Interviewer: What surface of the target does this binder cover?

Designer: A stretch of beta strands and neighbouring loops, plus one helix residue, on a bacterial clan AA aspartic protease. The surface mixes nonpolar, polar and charged side chains, and the binder is a 70-residue miniprotein.

Interviewer: The target sequence is: MINGIFIGNVPWIEVVIGWEQFVQKPLTILDAGFSGDLQITPKIAKELGLKSTNIVRVQIANGQIINVPVALAIVSMEGVKNYIQVLISESAPLLGISFLTKFSYKALVDCKNRKIQLTAIR

The starting binder is: ESYANVNVVVTLKDGTTILFLKDTPVEDDKYDKDEGKKEVVKQLKDRGIEVDESTITLNVTFGEPDFTIN

Predicted complex (target, then binder):
């Protein structure tokens, strides 16, 4: 079970992301409106030694389509490791629906009690 | 202009799968899957991952964005 934190009205979850010998533990916003795995900043990508291999097209809330560089990284959650495609953007770090699917997570967002949890479904 | 959204599925020898999207401009909504698999092999090799083309599945759509962030 992973416990997140509300900062204001924003639910944050820490993830463990690595590539080769490098590891980072960024806080990411749990965003049910993000269809991908993970978004991280260029600073975090540089600290991991990630090299963008291609560009993807992302439709954002105002309907615009933007081009975003992506890279492949390894995420470890509760000892389970998966390859994760990270979007590299100056925008806030995000945790998306595909991430939850890859790790078989059920997400609890209890706004009244300000509780955020990821629970693995086995 | 037109784009191919290439959903890539790679199965490693130990049964681990790698799932990712690549986006590429195309003409006439056509995409060469054989060349696409060769490119995936190169991309993964550059990252220290050796795969065979036979372990790669490509699912291609055209014109849609790869992701949404709402």
């Amino acid at each position: 079970m992973i416990n997140g934190i509300f900062i204001g009205n924003v639910p944050w979850i820490e993830v463990v992301i690595g590539w080769e010998q490098f590891v980072q533990k960024p806080l990411t916003i749990l965003d049910a409106g993000f269809s991908g795995d993970l978004q991280i900043t260029p600073k975090i990508a540089k600290e991991l030694g990630l090299k963008s291999t291609n560009i993807v097209r992302v439709q954002i809330a105002n309907g615009q389509i933007i081009n975003v560089p992506v890279a492949l990284a390894i995420v470890s959650m509760e000892g389970v490791k998966n390859y994760i495609q990270v979007l590299i953007s100056e925008s806030a770090p995000l945790l998306g629906i595909s991430f939850l699917t890859k790790f078989s997570y059920k997400a609890l967002v209890d706004c009244k009690n300000r509780k955020i949890q990821l629970t693995a479904i086995r | 202009e037109s784009y191919a959204n290439v959903n890539v599925v790679v199965t490693l020898k130990d049964g681990t799968t790698i799932l990712f999207l690549k986006d590429t401009p195309v003409e006439d909504d056509k995409y060469d899957k054989d060349e696409g698999k060769k490119e995936v092999v190169k991309q993964l090799k550059d990252r220290g991952i050796e795969v065979d083309e036979s372990t790669i599945t490509l699912n291609v759509t055209f014109g849609e964005p790869d992701f949404t962030i709402n």

How should we read the comparisons?

Designer: Every structure and every change in binding is predicted, not measured. Each candidate carries a substitution in the binder and is compared with the parent, the best design so far.

Interviewer: Take F67→D. The phenylalanine sits on a binder strand, against target G36, V56, V58 and L87. What happens?

Designer: Predicted affinity is lower, and the candidate cannot be placed reliably on the target. A short, charged side chain probably suits this nonpolar patch poorly. F67 stays.

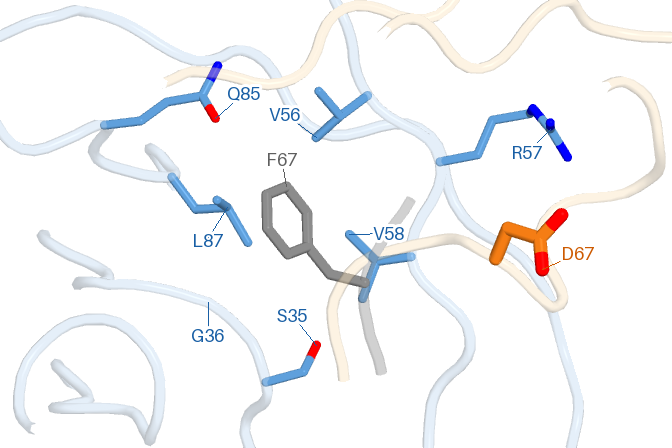
F67→D is overlaid on the parent's pose, with the old side chain gray, the new one orange and target residues, including G36, V56, V58 and L87, blue. These views use one predicted model apiece and draw its polar contacts as dashes; some don't hold up in repeat predictions, and the text doesn't count them.

Interviewer: P65→E changes a loop proline that rests on target Q59. What does that do?

Designer: It leaves predicted affinity about the same. The glutamate touches target Q59 and I65, while binder D23 stops packing against target R57. These shifts may offset each other, and the parent is kept.

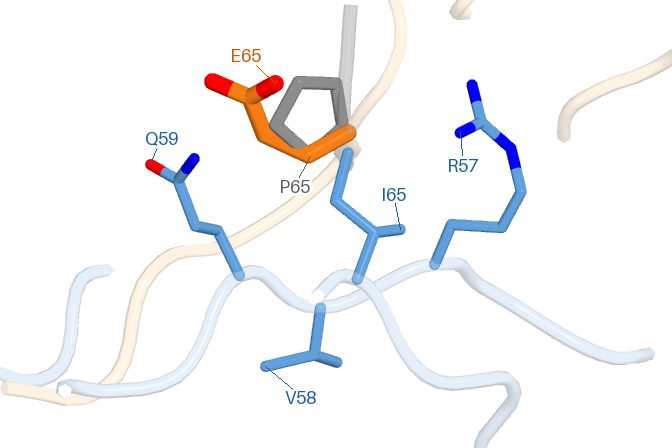
P65→E is shown with target R57, V58, Q59 and I65.

Interviewer: In the same loop, G63 only grazes target R57. What about G63→Y?

Designer: That candidate has lower predicted affinity and no dependable bound arrangement, so glycine remains. The loop may need glycine's flexibility or lack room for a ring, but there are no contacts to settle it.

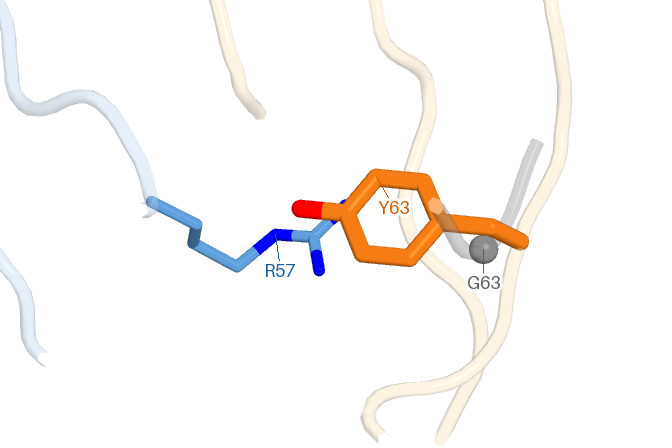
G63→Y is superimposed on the parent's pose beside target R57.

Interviewer: E64→K reverses the charge of a loop residue whose backbone hydrogen-bonds to target R57. Does it matter?

Designer: Predicted affinity hardly moves, and the parent stands. Lysine keeps the backbone bond, which needs no particular side chain, though binder N5 loses its hydrogen bond to target R57.

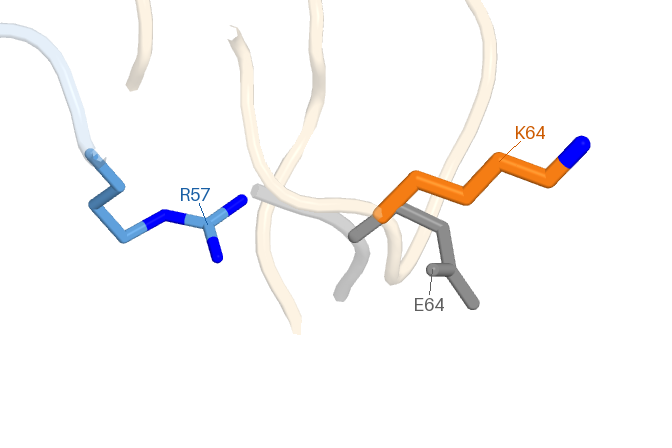
E64→K appears next to target R57.

Interviewer: L19, on the binder's second strand, lies against target K102 and hydrogen-bonds to it through the backbone. How does L19→E fare?

Designer: Predicted affinity is higher, and this becomes the parent. Glutamate keeps both contacts, although binder L21 loses a backbone hydrogen bond to target N54. A negative charge near the lysine plausibly helps, even with no salt bridge in the model.

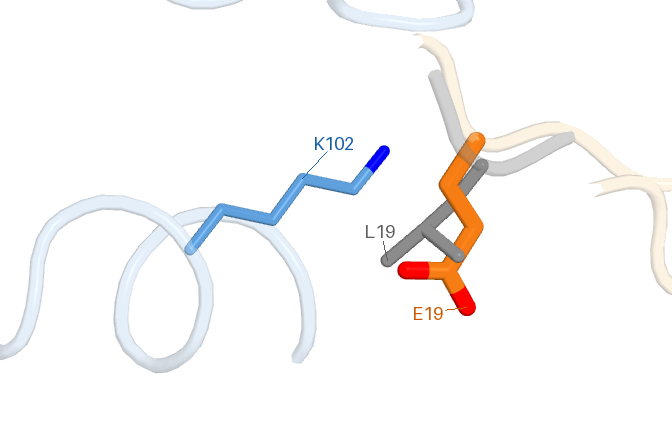
L19→E is drawn with target K102.

Interviewer: Back at binder E64, with its backbone bond to target R57, what does E64→N give?

Designer: Essentially unchanged predicted affinity, so it is not carried forward. Asparagine only brushes target R57, and binder R47 loses a hydrogen bond to the backbone of target L72. Neither the charge nor the backbone bond at position 64 seems essential.

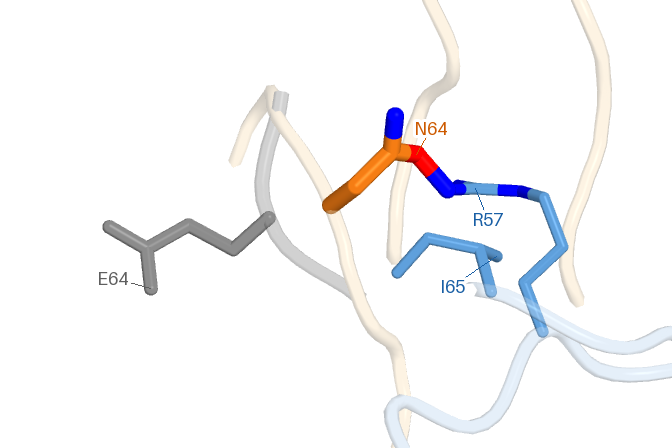
E64→N is shown near target R57 and I65.

Interviewer: Loop residue D66 touches target V56 and hydrogen-bonds to the backbone of target R57, through both its backbone and its side chain. What follows from D66→P?

Designer: Predicted affinity is much higher, and the parent now carries L19→E/D66→P. Proline rests against target R57. The aspartate's bonds go, as does the backbone bond from binder F67 to that arginine, but binder D23 and G63 gain hydrogen bonds to it, and D23 also meets target V56. Proline restricts the backbone, so it may hold the loop in a shape that seats these residues better.

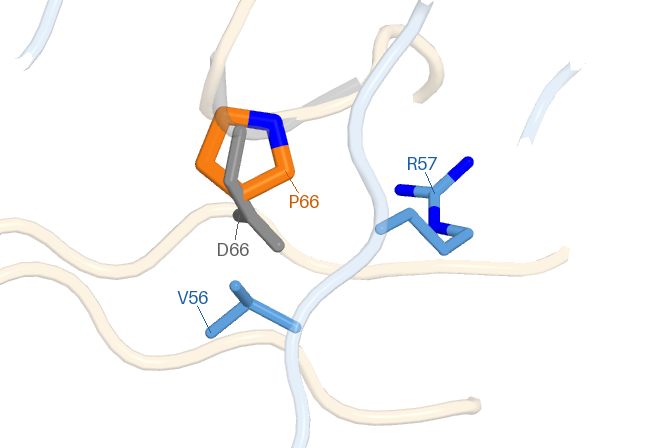
D66→P appears with target V56 and R57.

Interviewer: Binder D23, on the second strand, now touches target V56 and R57, bonds to the arginine's backbone and forms a salt bridge with it. What about D23→Q?

Designer: Much lower predicted affinity. Glutamine keeps the V56 contact and the hydrogen bond but loses the salt bridge and packing with target R57. Binder G63, E64 and P66 also let go of that arginine, while P66 gains a backbone bond to target S35. The negative charge probably positions the arginine for several partners.

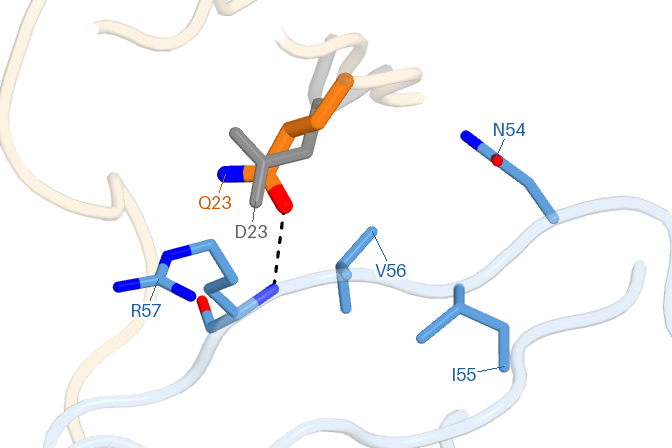
D23→Q is drawn beside target N54, I55, V56 and R57.

Interviewer: And D23→R, replacing the same salt-bridging aspartate?

Designer: Here too predicted affinity is far lower, and no trustworthy pose emerges. A long, positive side chain would be expected to repel target R57. The parent keeps D23.

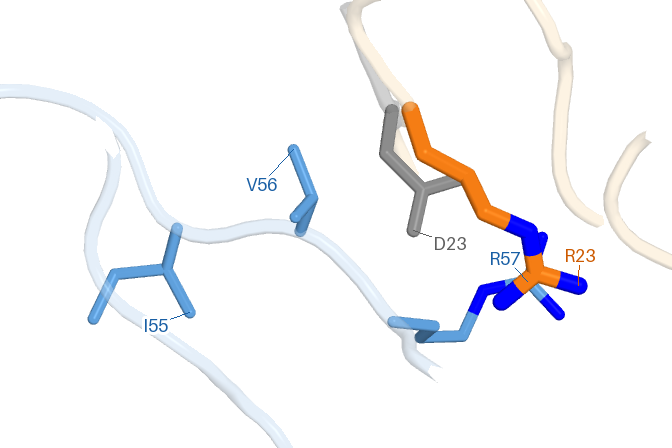
D23→R is laid over the parent's pose near target I55, V56 and R57.

Interviewer: T16, also on the second strand, has no consistent target contact in this parent. What does T16→Y do?

Designer: It lowers predicted affinity, so threonine stays. The tyrosine makes only glancing contact with target K81, which doesn't explain the drop.

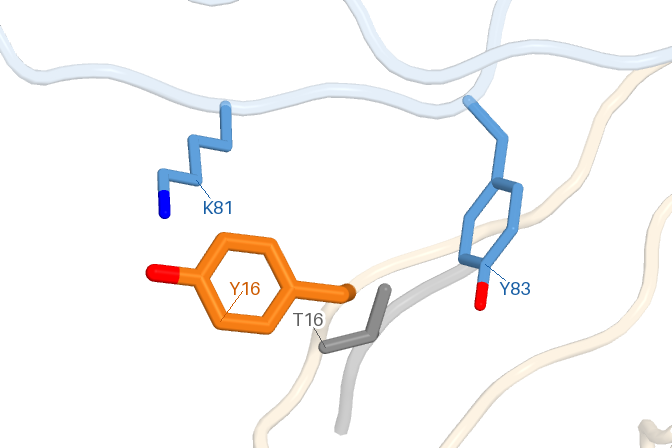
T16→Y is shown with target K81 and Y83.

Interviewer: D23→E lengthens the side chain that meets target V56 and R57 by one carbon. The result?

Designer: Predicted affinity is lower, though by less than with glutamine or arginine. Glutamate keeps the salt bridge, hydrogen bond and packing with target R57 but leaves V56, and binder E64 loses its bond to the arginine. Charge seems to matter most here, with aspartate's shorter reach fitting best, so it is retained.

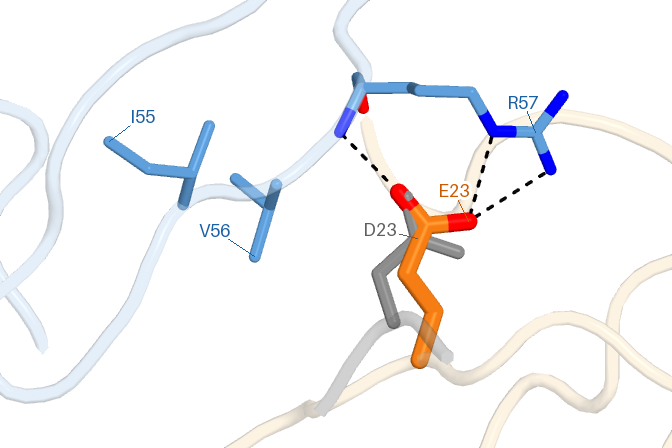
D23→E appears alongside target I55, V56 and R57.

Interviewer: F67→E replaces the ring lying on target G36, V56, V58 and L87. How does it compare?

Designer: Its predicted affinity is much lower than the parent's. Glutamate keeps the backbone bond to target Q59 and touches target F34 and G36, but loses both valines and the leucine. Binder D23, E64 and P66 shed contacts too. As with aspartate, a charged group apparently cannot replace the ring's hydrophobic packing.

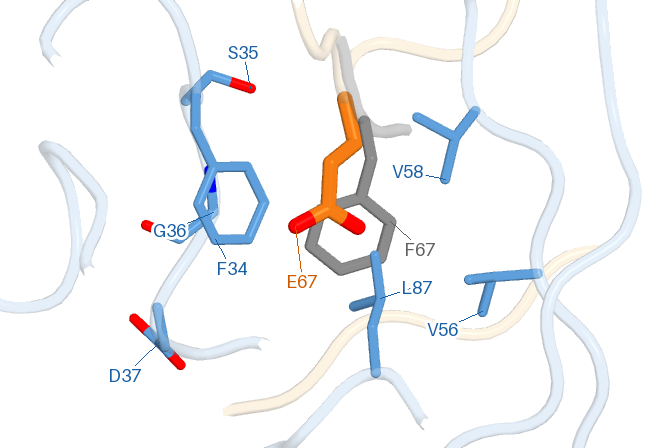
F67→E is shown among target residues including F34, G36, V56, V58 and L87.

Interviewer: What about E64→W, at the loop position whose backbone bonds to target R57?

Designer: Predicted affinity comes out far lower. Tryptophan loses that bond and leans on target Q59, while binder P65 gains contact with target V58. Since lysine and asparagine are tolerated, the likely trouble is a bulky ring displacing the loop. E64 stays.

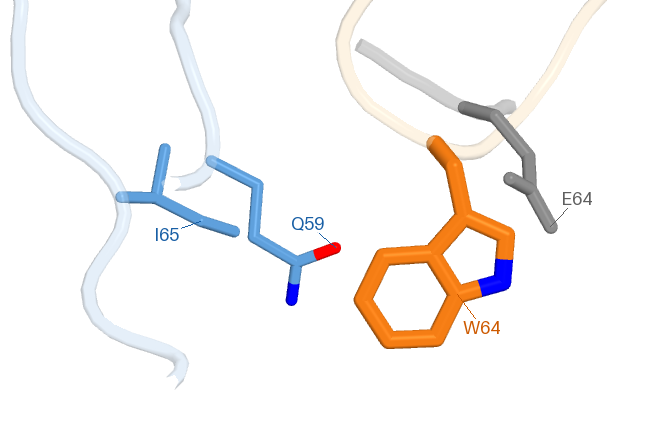
E64→W is drawn with target Q59 and I65.

Interviewer: I69, on the binder's last strand, contacts target F34, V58 and L94 and pairs its backbone with target Q59 and A61. What happens with I69→P?

Designer: The candidate is set aside, with much lower predicted affinity. Proline only skims the surface. Binder T68 and N70 lose their backbone pairing with target S35 and G33, though N70 gains a hydrogen bond to target Q39. Proline has no amide hydrogen to donate, so it probably disrupts the strand pairing as well as the packing.

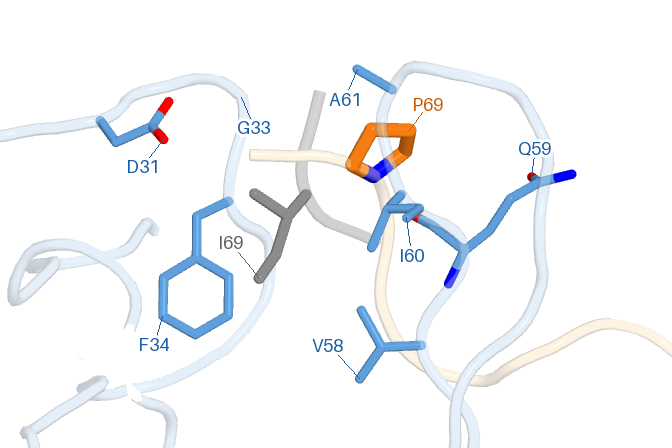
I69→P appears with target residues including G33, F34, V58, Q59 and A61.

Interviewer: I49→D changes a loop residue that sits against target Y83. What is the effect?

Designer: Lower predicted affinity, so isoleucine remains. Aspartate hydrogen-bonds to the tyrosine instead, which probably doesn't repay the lost packing and the cost of drawing a charge away from water.

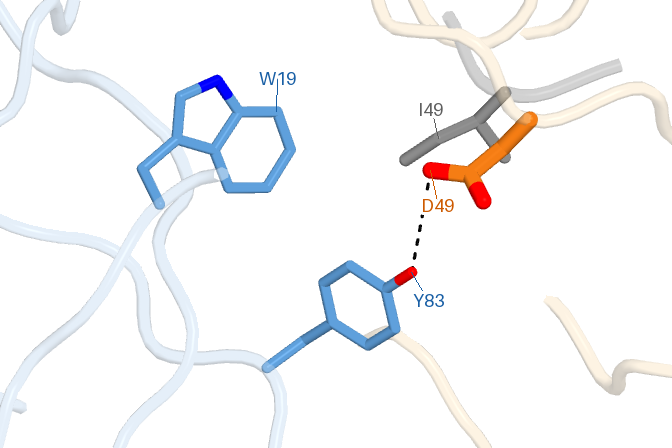
I49→D is shown beside target W19 and Y83.

Interviewer: On the binder's helix, R47 touches target W19 and hydrogen-bonds to target T53. How does R47→I turn out?

Designer: Predicted affinity is higher, and the substitution joins the parent. Isoleucine gives up the hydrogen bond but nestles among target W19, K51, T53 and L72, while binder D23 gains a backbone bond to target N54. A compact hydrophobic side chain seems to fit this partly nonpolar patch better than a long, charged one.

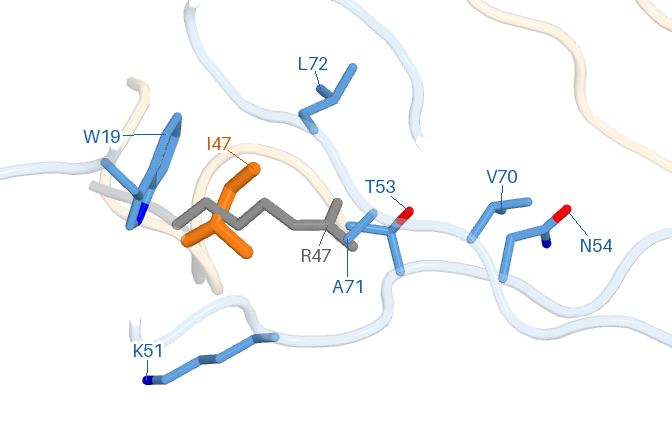
R47→I is drawn with target residues including W19, K51, T53 and L72.

Interviewer: T17, on the second strand, scarcely reaches target Y83. And T17→I?

Designer: There is no appreciable change in predicted affinity, and the parent is kept. Isoleucine's contact is just as marginal, so its extra nonpolar surface probably goes unused.

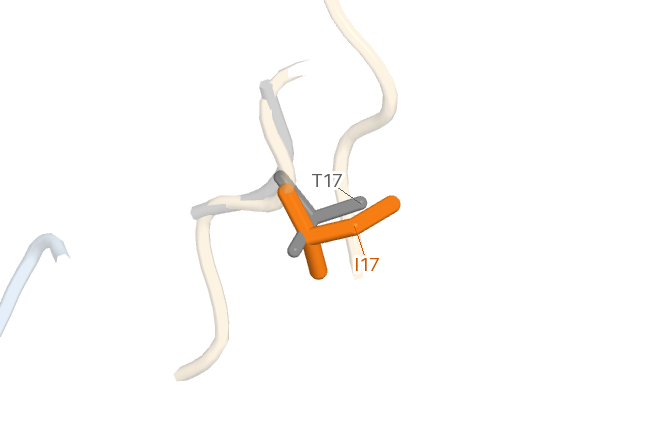
T17→I is shown with no target residue near enough to draw.

Interviewer: N70→A alters the binder's terminal residue, whose backbone pairs with target G33. What does it change?

Designer: Predicted affinity stays about level, so N70 is retained. Alanine keeps the backbone bond and adds packing on target G33, while binder D23 loses its bond to target N54. This position appears to contribute mainly through its backbone.

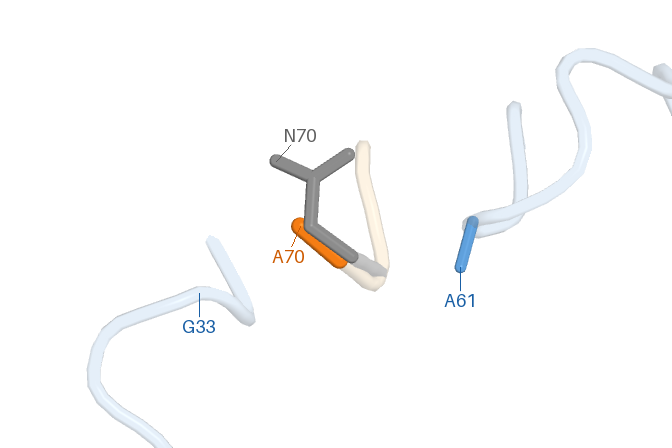
N70→A appears with target G33 and A61.

Interviewer: Which design ranks best overall?

Designer: L19→E/R47→I/D66→P, with much higher predicted affinity than the start and a confidently modelled interface. Its sequence is: ESYANVNVVVTLKDGTTIEFLKDTPVEDDKYDKDEGKKEVVKQLKDIGIEVDESTITLNVTFGEPPFTIN

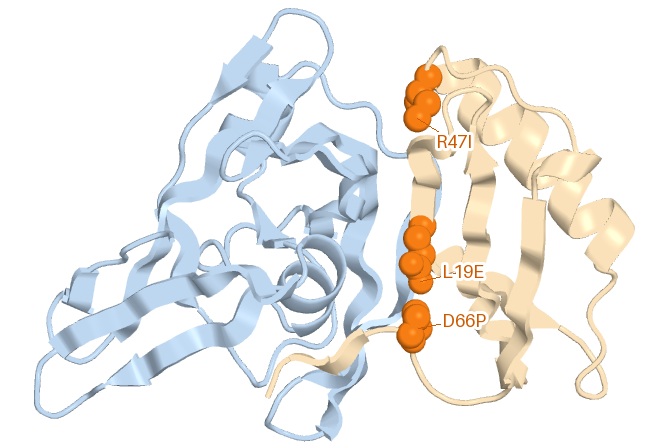
The whole final complex has the target in pale blue, the binder in pale orange and the side chains of L19→E/R47→I/D66→P as orange spheres.

Interviewer: So what does this target want from a binder?

Designer: The predictions favor a terminal strand that pairs with the target's backbone and lays hydrophobic side chains, binder F67 and I69, over target F34, V56, V58, L87 and L94. They favor a short acid at binder position 23 for target R57, with proline at binder position 66 alongside. Isoleucine suits binder positions 47 and 49, facing target W19, L72 and Y83, and glutamate suits binder position 19, near target K102.

Within the binder, they disfavor acids at 67 or 49, a neutral or positive replacement at 23, proline in the paired strand at 69, and large aromatic rings at 16, 63 or 64. Positions 17, 65 and 70 tolerate the one alternative each receives, with no predicted gain.